# Reshaping a minibinder against a bacterial immunity protein

A glycine sat within a helix at this binding site, leaving an opening where other residues would carry a side chain. Beside it lay a tyrosine, with acidic residues nearby. This surface belonged to the target, a contact-dependent growth inhibition system immunity protein from Salinactinospora qingdaonensis, or possibly one domain of it.

Target sequence: MSVAKGLDLLFEGYFHQDWDLDYSSREEVIRAFVQEGPRENASLALAEIDDILAEDVPERKLNKWFRHDIGSTFANEFPHPKWRNALLWYRDQLAGEIAAKDDPTAEEGAGGASF

Starting minibinder, 94 residues: PEIYKIKNYTVEVYKEDKIVKLKDKDGSLSIIGDVKKKKVKFKFKDKEFKFKSKDFKAMAEKLRKAVNKIFDKKTKGLRAAVYLFPNLLLRLAR

Backbone model:
Amino acid sequence: MSVAKGLDLLFEGYFHQDWDLDYSSREEVIRAFVQEGPRENASLALAEIDDILAEDVPERKLNKWFRHDIGSTFANEFPHPKWRNALLWYRDQLAGEIAAKDDPTAEEGAGGASF
Amino acid sequence: PEIYKIKNYTVEVYKEDKIVKLKDKDGSLSIIGDVKKKKVKFKFKDKEFKFKSKDFKAMAEKLRKAVNKIFDKKTKGLRAAVYLFPNLLLRLAR
Repeated sequence: MSVAKGLDLLFEGYFHQDWDLDYSSREEVIRAFVQEGPRENASLALAEIDDILAEDVPERKLNKWFRHDIGSTFANEFPHPKWRNALLWYRDQLAGEIAAKDDPTAEEGAGGASF
Repeated sequence: PEIYKIKNYTVEVYKEDKIVKLKDKDGSLSIIGDVKKKKVKFKFKDKEFKFKSKDFKAMAEKLRKAVNKIFDKKTKGLRAAVYLFPNLLLRLAR
């Protein structure tokens, strides 16, 4: 089975079993993943998600891959049962955090408004 | 070697030697797992732990417990690197 290095870092590393000792939310974990490592890590994870979504992989195969090959307990804790929806959420969060890292003034102007 | 970078930590996978190494930037943390010798050596500052095990799953659990004893909340990100290490070591052992 091919190893998804970016998704390994995110789900085997950052979303480990005790992730909520270090972070208050899933969004905070993703921000930490993007900010703490080289941007290559986040870009790779995003590209790996995009590849999975583009191949229109059946839910049964996604479930097998996440439960057996990646094995992240975070995926089991996601409130929506459909893996495609989880991947879309992770994609949106990663893309947003990458953009914010690349342009901190955009985050300050757009994300800093408390409304 | 296959290199994984998390914050100030680097995990290196040497597939041919079946070795996984974790180091931080300033050298205060070092973990070496050797599948062929069935050993893990964990060093943090002045403390050193050595683990031998026929069962790498049990070894990974012992490593996690040892790291959690030295954690405090000021060392965010260390758990990410340390939890990644045993997963990669187990992958080499399969």

All structures and binding outcomes here were computational estimates, and none was measured.

The starting binder used mainly its first strand and second helix. On the strand, Tyr4 lay against target Lys5 and Leu9, and Ile6 against target Leu9 and Tyr14. On the helix, Ala80 covered target Gly13 and Tyr14, Tyr83 hydrogen-bonded to target Asp18, and Arg79 and Arg91 formed salt bridges with target Asp22 and Asp8, respectively.

Each trial made one or more swaps in the binder and was compared with the parent sequence, meaning the best design up to that point.

## Trial 1: Tyr4→Arg + Lys5→Arg

These two swaps in the first strand were disfavored by the calculation. Tyr4 had rested on target Lys5 and Leu9, while binder Lys5 had touched target Pro38 and hydrogen-bonded through its backbone to target Asn41. The variant could not be placed reliably, so its contacts were unknown. Replacing an aromatic ring with a positive charge beside a target lysine may have contributed.

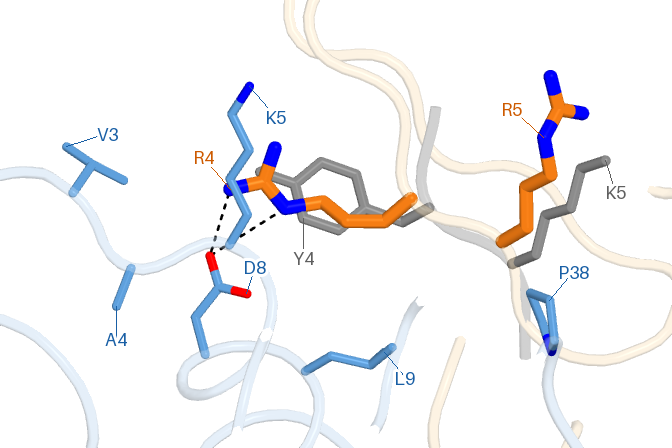
Tyr4→Arg + Lys5→Arg near target Lys5, Leu9 and Pro38, with old side chains in gray, new ones in orange and target residues in blue. In every panel, a dashed line is a polar contact in that particular model; the text goes by what most predictions agree on, which may be fewer bonds.

## Trial 2: Tyr4→Glu + Asn87→Lys

The pair came out far behind in the prediction. The swaps removed the ring from the strand and, from the second helix, an asparagine that had hydrogen-bonded to target Glu12. Both new charges looked complementary on paper, glutamate near target Lys5 and lysine near target Glu12, yet no dependable binding mode emerged. Matching charges did not guarantee a fit.

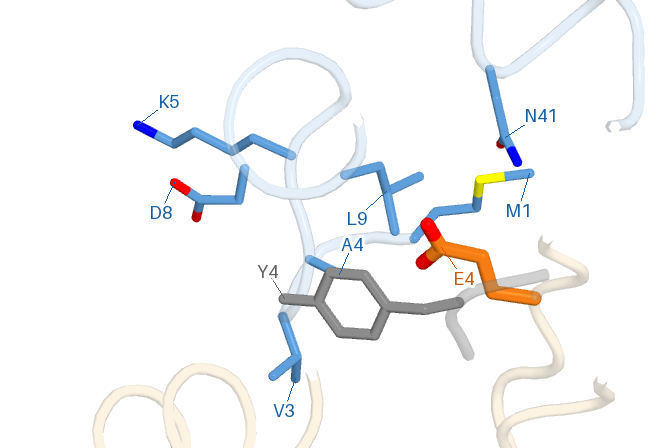
Tyr4→Glu beside target Lys5, Asp8 and Leu9.

## Trial 3: Leu88→Arg

This swap in the second helix left the prediction essentially level. Leu88 had made no consistent contact, whereas arginine formed a salt bridge with target Asp8. Meanwhile, binder Glu2 lost its salt bridge to target Lys5, and Asn87 its hydrogen bond to target Glu12. Gain and losses may have cancelled, and the swap was not kept.

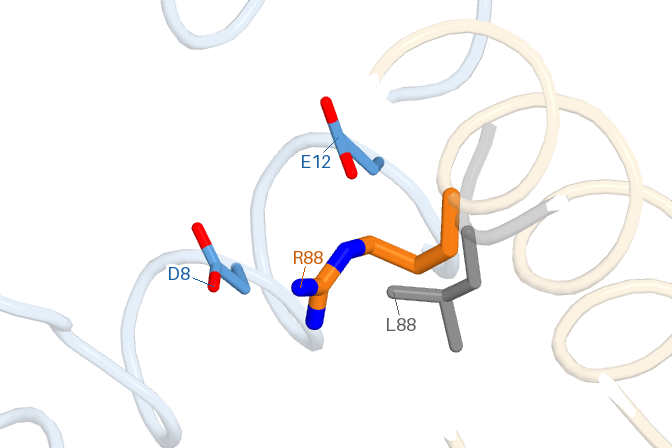
Leu88→Arg with target Asp8 and Glu12.

## Trial 4: Ile6→Met + Tyr83→His + Leu84→Asn

The triple variant was predicted to bind far more weakly. Ile6 had nestled against target Leu9 and Tyr14, Tyr83 had engaged target His16 and Asp18, and Leu84 had grazed the target helix from Asp8 to Gly13. The new complex was too uncertain to interpret. A more flexible chain, a shorter ring and a polar amide could each have loosened the packing.

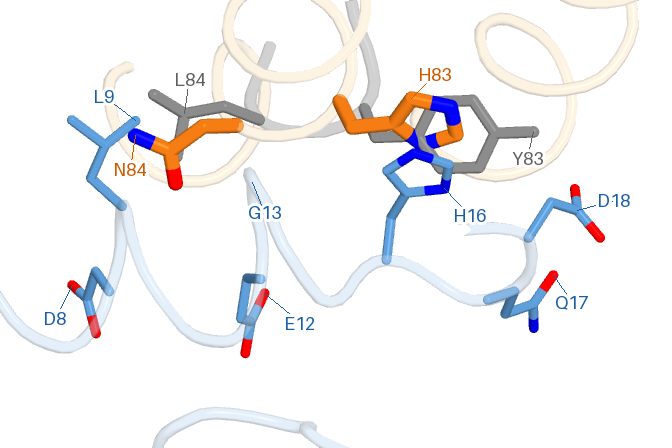
Tyr83→His + Leu84→Asn near target Leu9, Glu12, His16 and Asp18.

## Trial 5: Tyr4→Gln + Arg91→Phe

This combination was far inferior by the score. It took away both the ring lying on target Lys5 and Leu9 and the helix's salt bridge to target Asp8, and it yielded no trustworthy arrangement. Phenylalanine cannot pair with a carboxylate, and glutamine offers less nonpolar surface than tyrosine, so either swap could have been costly.

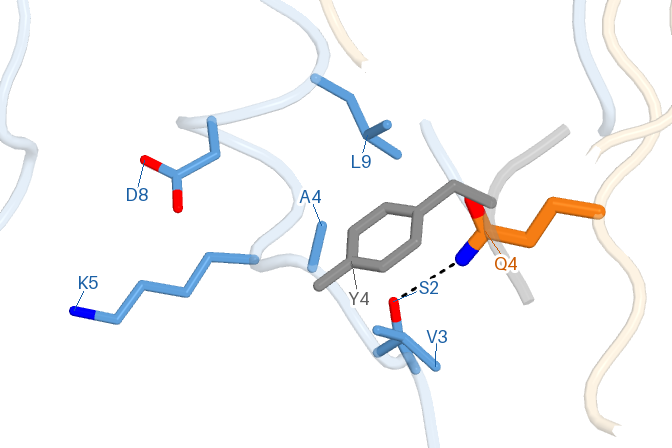
Tyr4→Gln next to target Lys5, Asp8 and Leu9.

## Trial 6: Lys7→Arg + Leu84→Val

The calculation disfavored these two conservative swaps. Lys7, in the loop after the first strand, had leaned on target Glu36 and shared a backbone hydrogen bond with it, while Leu84 had only brushed the target helix. The variant's position was unresolved, leaving the loss unexplained, although valine has less reach than leucine and suits helices less well.

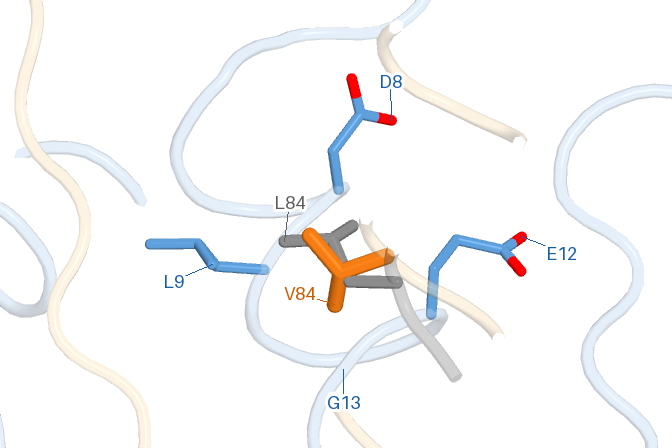
Leu84→Val facing target Asp8, Leu9, Glu12 and Gly13.

## Trial 7: Glu2→Tyr + Lys7→Pro

With these swaps at either end of the first strand, the binder was predicted to bind more tightly. Tyr2 traded glutamate's salt bridge with target Lys5 for packing against target Val3 and Lys5. Pro7 gave up the backbone hydrogen bond and settled on target Glu36 and Gly37, while Tyr4 slipped off target Leu9. Added nonpolar contact or a stiffer loop may have helped, but the swaps were not tested separately. Both entered the parent sequence.

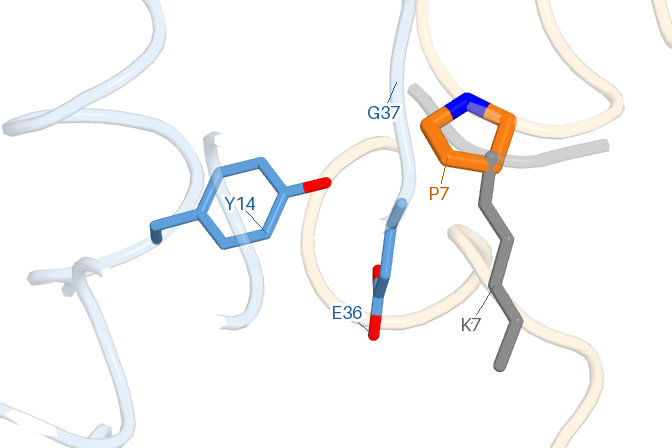
Lys7→Pro by target Tyr14, Glu36 and Gly37.

## Trial 8: Tyr4→Trp + Ala80→Gln + Tyr83→Gln

This set fell far behind the new parent sequence in the prediction. Tyr4, which by now hydrogen-bonded to target Asp8, gave way to a tryptophan that touched target Lys5, Asp8 and Leu9 and bonded to the Lys5 backbone instead. Gln80 hydrogen-bonded to the backbone of target Gly13, where alanine had simply packed. Gln83 kept the bond to target Asp18 but no longer packed against it.

The binder also shifted, with Lys76 finding new partners while Pro7 left target Gly37 and Asn87 lost its bond to the target Glu12 backbone. The new hydrogen bonds apparently came with a poorer overall fit.

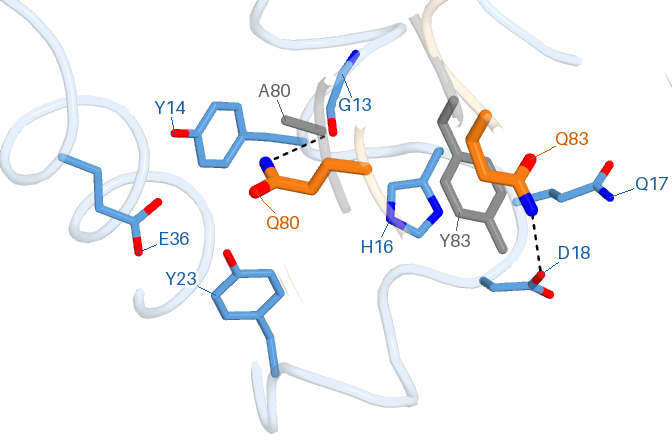
Ala80→Gln + Tyr83→Gln near target Gly13, Tyr14, His16 and Asp18.

## Trial 9: Tyr83→Arg + Leu84→Phe

Weaker binding was predicted for these neighboring helix swaps. Arg83 made a salt bridge with target Asp18, but of the His16, Gln17 and Asp18 stretch that tyrosine had covered, it packed only on His16. Phe84 extended leucine's contact with target Leu9 and Glu12 to Asp8 and Gly13, while Tyr4 stopped packing on target Asp8. The salt bridge may have been a poor exchange for the ring, or phenylalanine may have crowded the interface.

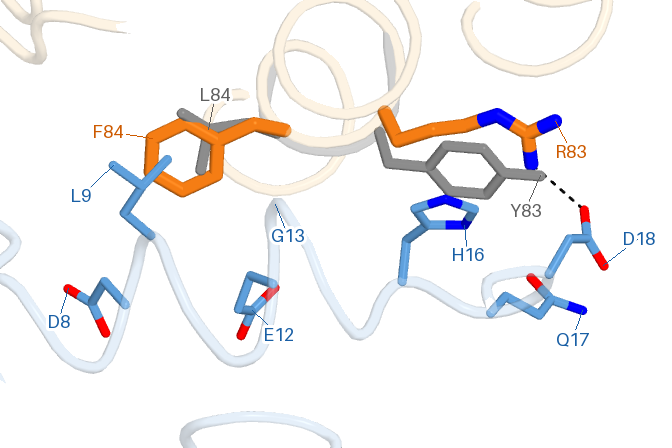
Tyr83→Arg + Leu84→Phe with target Leu9, Glu12, His16 and Asp18.

## Trial 10: Tyr2→Lys + Ala80→Pro

The calculation scarcely distinguished this pair from the parent sequence. Lys2 still lay against target Lys5, though it lost tyrosine's contact with target Val3. Pro80 covered target Gly13 and Tyr14 just as alanine had, suggesting that another compact residue could fit there. Neither swap was carried forward.

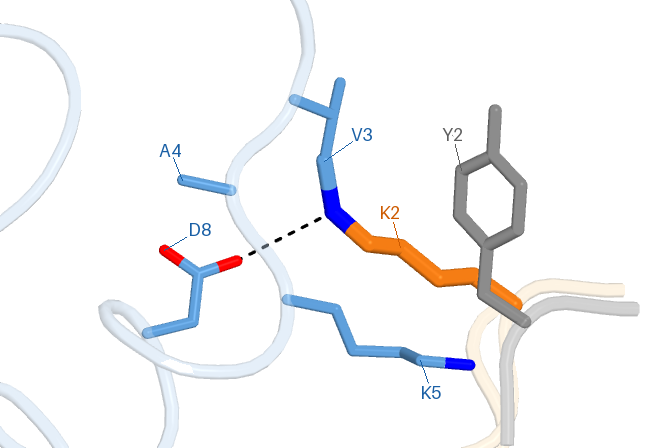
Tyr2→Lys near target Val3 and Lys5.

## Trial 11: Ala80→Ile + Tyr83→Phe + Leu84→Ile

These three helix swaps proved inferior by the score. Ile80 kept alanine's partners, and Ile84 held target Leu9 while exchanging Glu12 for Gly13. Phe83, lacking the hydroxyl, lost the hydrogen bond to target Asp18 and touched only His16. Elsewhere, Tyr2 left target Val3, and Lys76 moved from target Glu36 to Asp22. The missing hydroxyl was a plausible cause, but so were two branched isoleucines in a helix.

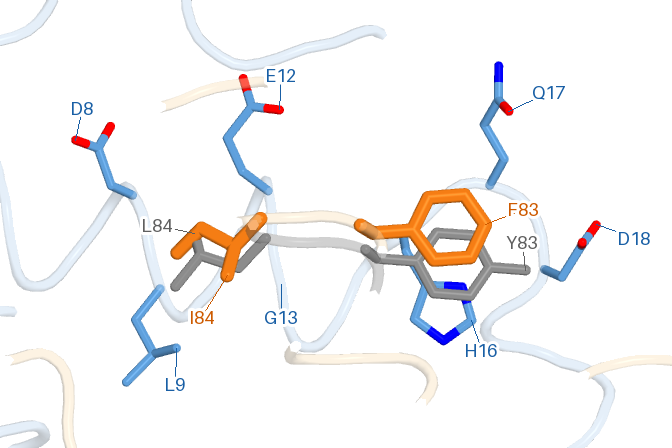
Tyr83→Phe + Leu84→Ile alongside target Leu9, Gly13, His16 and Asp18.

## Trial 12: Tyr2→Phe + Tyr83→Leu

Replacing both tyrosines was strongly disfavored by the calculation. Tyr2 had packed on target Val3 and Lys5, and Tyr83 on the target loop from His16 to Asp18. No credible complex was obtained. Position 83 seemed the likelier culprit, since leucine has neither ring nor hydroxyl and position 2 had already accepted lysine in another pairing.

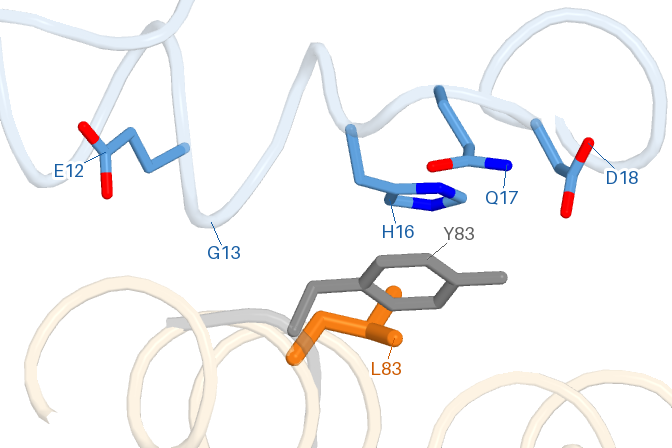
Tyr83→Leu near target His16, Gln17 and Asp18.

## Trial 13: Ile3→Tyr

Predicted binding was about unchanged by this strand swap. Ile3 had only skimmed target Lys5, and tyrosine found no lasting partner. A hydrogen bond appeared elsewhere, between binder Arg94 and the backbone of target His68, without evident benefit. The parent sequence kept its isoleucine.

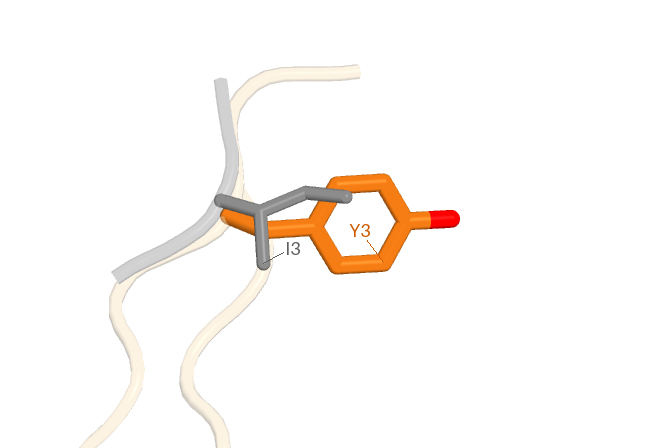
Ile3→Tyr, with no target residue close enough to be drawn.

## Trial 14: Phe44→His + Leu88→Arg + Arg91→Lys

This trio came out ahead in the prediction. Position 44, in the fifth strand, made no regular target contact before or after. Leu88 had hardly reached target Asp8, whereas Arg88 formed salt bridges with both Asp8 and Glu12. Lys91 gave up arginine's bridge to target Asp8 but retained the one to Glu12 and a hydrogen bond to the target Asp69 backbone. Tyr2 lost contact with target Val3, and Asn87 lost a hydrogen bond to target Glu12.

Leu88→Arg alone had made little difference in the starting design, so its value may have depended on context, perhaps on sharing the acidic patch with Lys91. All three swaps joined the parent sequence.

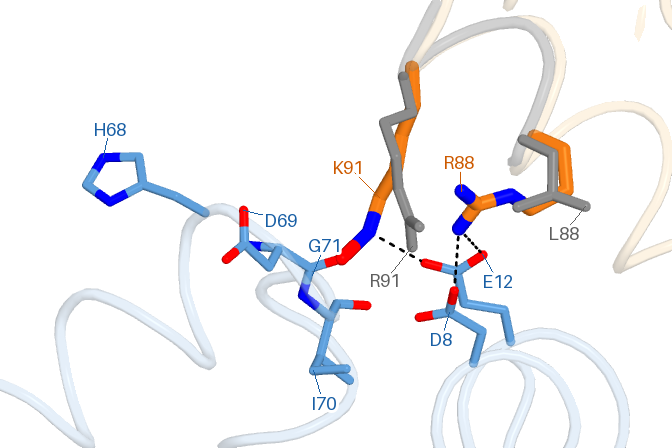
Leu88→Arg + Arg91→Lys with target Asp8, Glu12 and Asp69.

## Trial 15: Pro7→Phe

This loop swap was inferior by the score. Phenylalanine restored the backbone hydrogen bond to target Glu36 but lost proline's packing on Glu36 and Gly37. Binder Lys5, Ile6 and Gly77 gained contacts with target Pro38, Tyr14 and Glu36, respectively, yet these did not compensate. Because the swap was made alone, it showed a computed preference for proline, perhaps for its compact shape or rigidity.

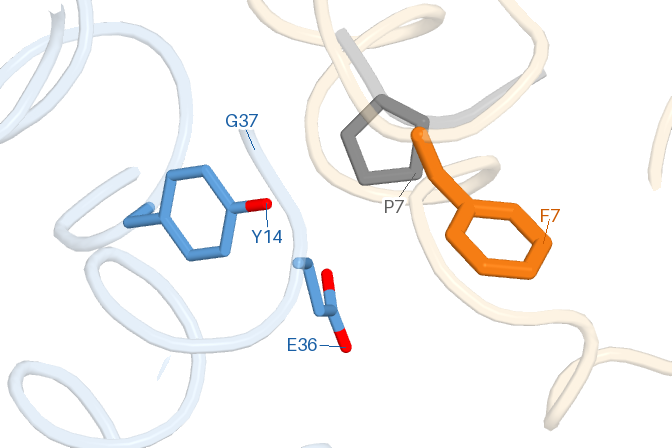
Pro7→Phe beside target Tyr14, Glu36 and Gly37.

## Trial 16: Pro7→Phe + Thr75→Glu

The two loop swaps together were predicted to bind more weakly. Phe7 bonded to the backbone of target Glu36 and also packed on that residue, but missed Gly37. Position 75 had no persistent target contact in either form. Tyr2 regained target Val3 and Gly77 bonded to target Glu36, while Arg79 stopped packing on target Asp22. The added glutamate did not offset the loss of proline.

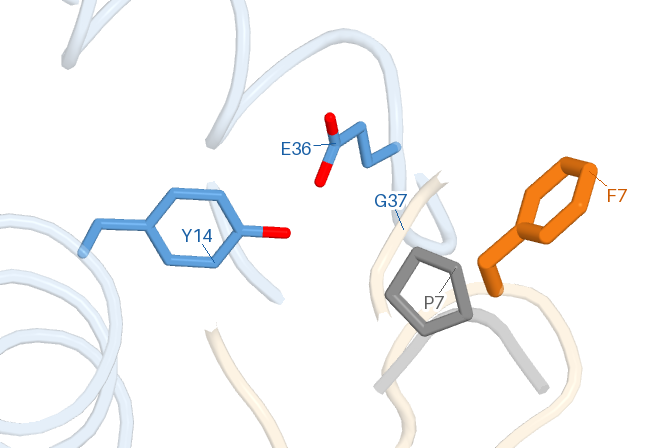
Pro7→Phe near target Glu36 and Gly37.

## Trial 17: Val13→Glu

The calculation favored this swap in the second strand. Neither valine nor glutamate made steady contact with the target. Elsewhere, Arg88 began to pack on target Glu12, and Tyr4 lost its hydrogen bond to target Asp8. These changes did not clearly explain the gain, which may have been an indirect effect on the binder's shape or charge. Glu13 became part of the parent sequence.

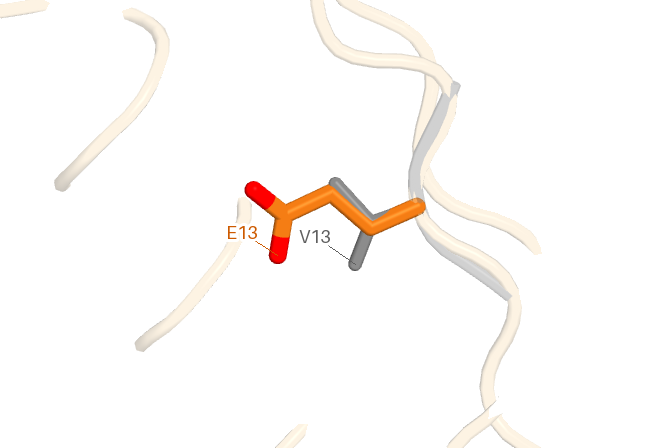
Val13→Glu, with no target residue near enough to appear.

## Trial 18: Lys5→Pro + Lys76→Phe

Much weaker binding was predicted for this pair. Pro5, in the first strand, preserved the backbone hydrogen bond to target Asn41. Phe76, in a loop, kept lysine's contact with target Glu36 and added Tyr14. Tyr4 regained its bond to target Asp8, but Pro7 exchanged target Glu36 for Pro38, Leu84 left target Leu9, and Arg88 stopped packing on target Glu12. Proline may have distorted the strand, or removing a positive charge beside target Glu36 may have hurt.

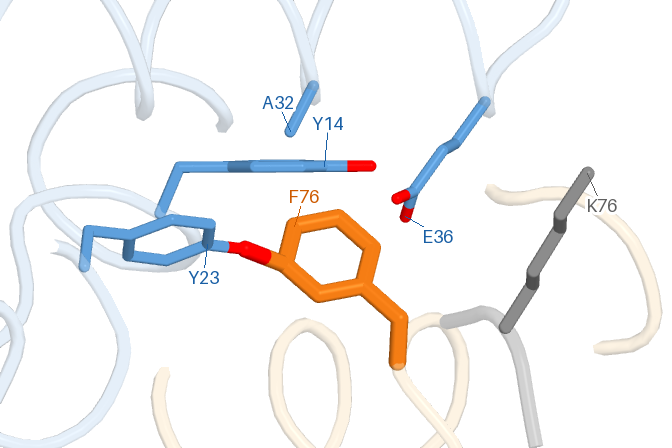
Lys76→Phe among target Tyr14, Tyr23 and Glu36.

## The resulting design

The best design came from trial 17 and carried Glu2→Tyr + Lys7→Pro + Val13→Glu + Phe44→His + Leu88→Arg + Arg91→Lys. It was far superior to the start by the score, and its interface was modelled with confidence.

Final sequence: PYIYKIPNYTVEEYKEDKIVKLKDKDGSLSIIGDVKKKKVKFKHKDKEFKFKSKDFKAMAEKLRKAVNKIFDKKTKGLRAAVYLFPNRLLKLAR

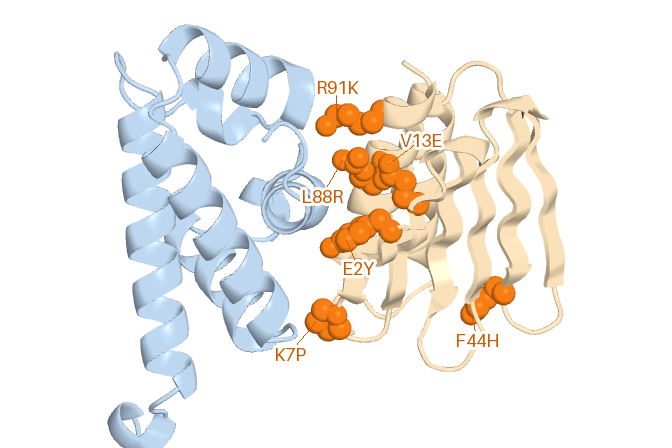
The whole final complex, with the target in pale blue, the binder in pale orange and side chains that differ from the start as orange spheres.

## What this target wants from a binder

The predictions favored a helix presenting positive side chains to the target's acidic residues: Arg88 and Lys91 toward Asp8 and Glu12, and Arg79 toward Asp22. Between them, the best design kept a compact Ala80 over target Gly13 and Tyr14, Leu84 against target Leu9, and Asn87 bonded to the target Glu12 backbone. Tyr83 supplied both a ring and a hydroxyl to the target loop from His16 to Asp18.

Along the first strand, the calculation favored Tyr4 against target Lys5 and retained Ile6 against target Leu9, with position 2 appearing more tolerant. In the following loop it preferred proline to phenylalanine at position 7, beside target Glu36 and Gly37. Glu13 was also favored, for no clear reason at the interface.

The predictions argued against replacing Tyr4, Tyr83 or Leu84, enlarging Ala80 to glutamine or isoleucine, or combining a strand proline at position 5 with phenylalanine at 76. Those swaps were all made in combinations, so individual blame remained uncertain. Overall, the calculation favored keeping the existing packing intact, and an extra salt bridge or hydrogen bond was not enough in itself to improve predicted binding.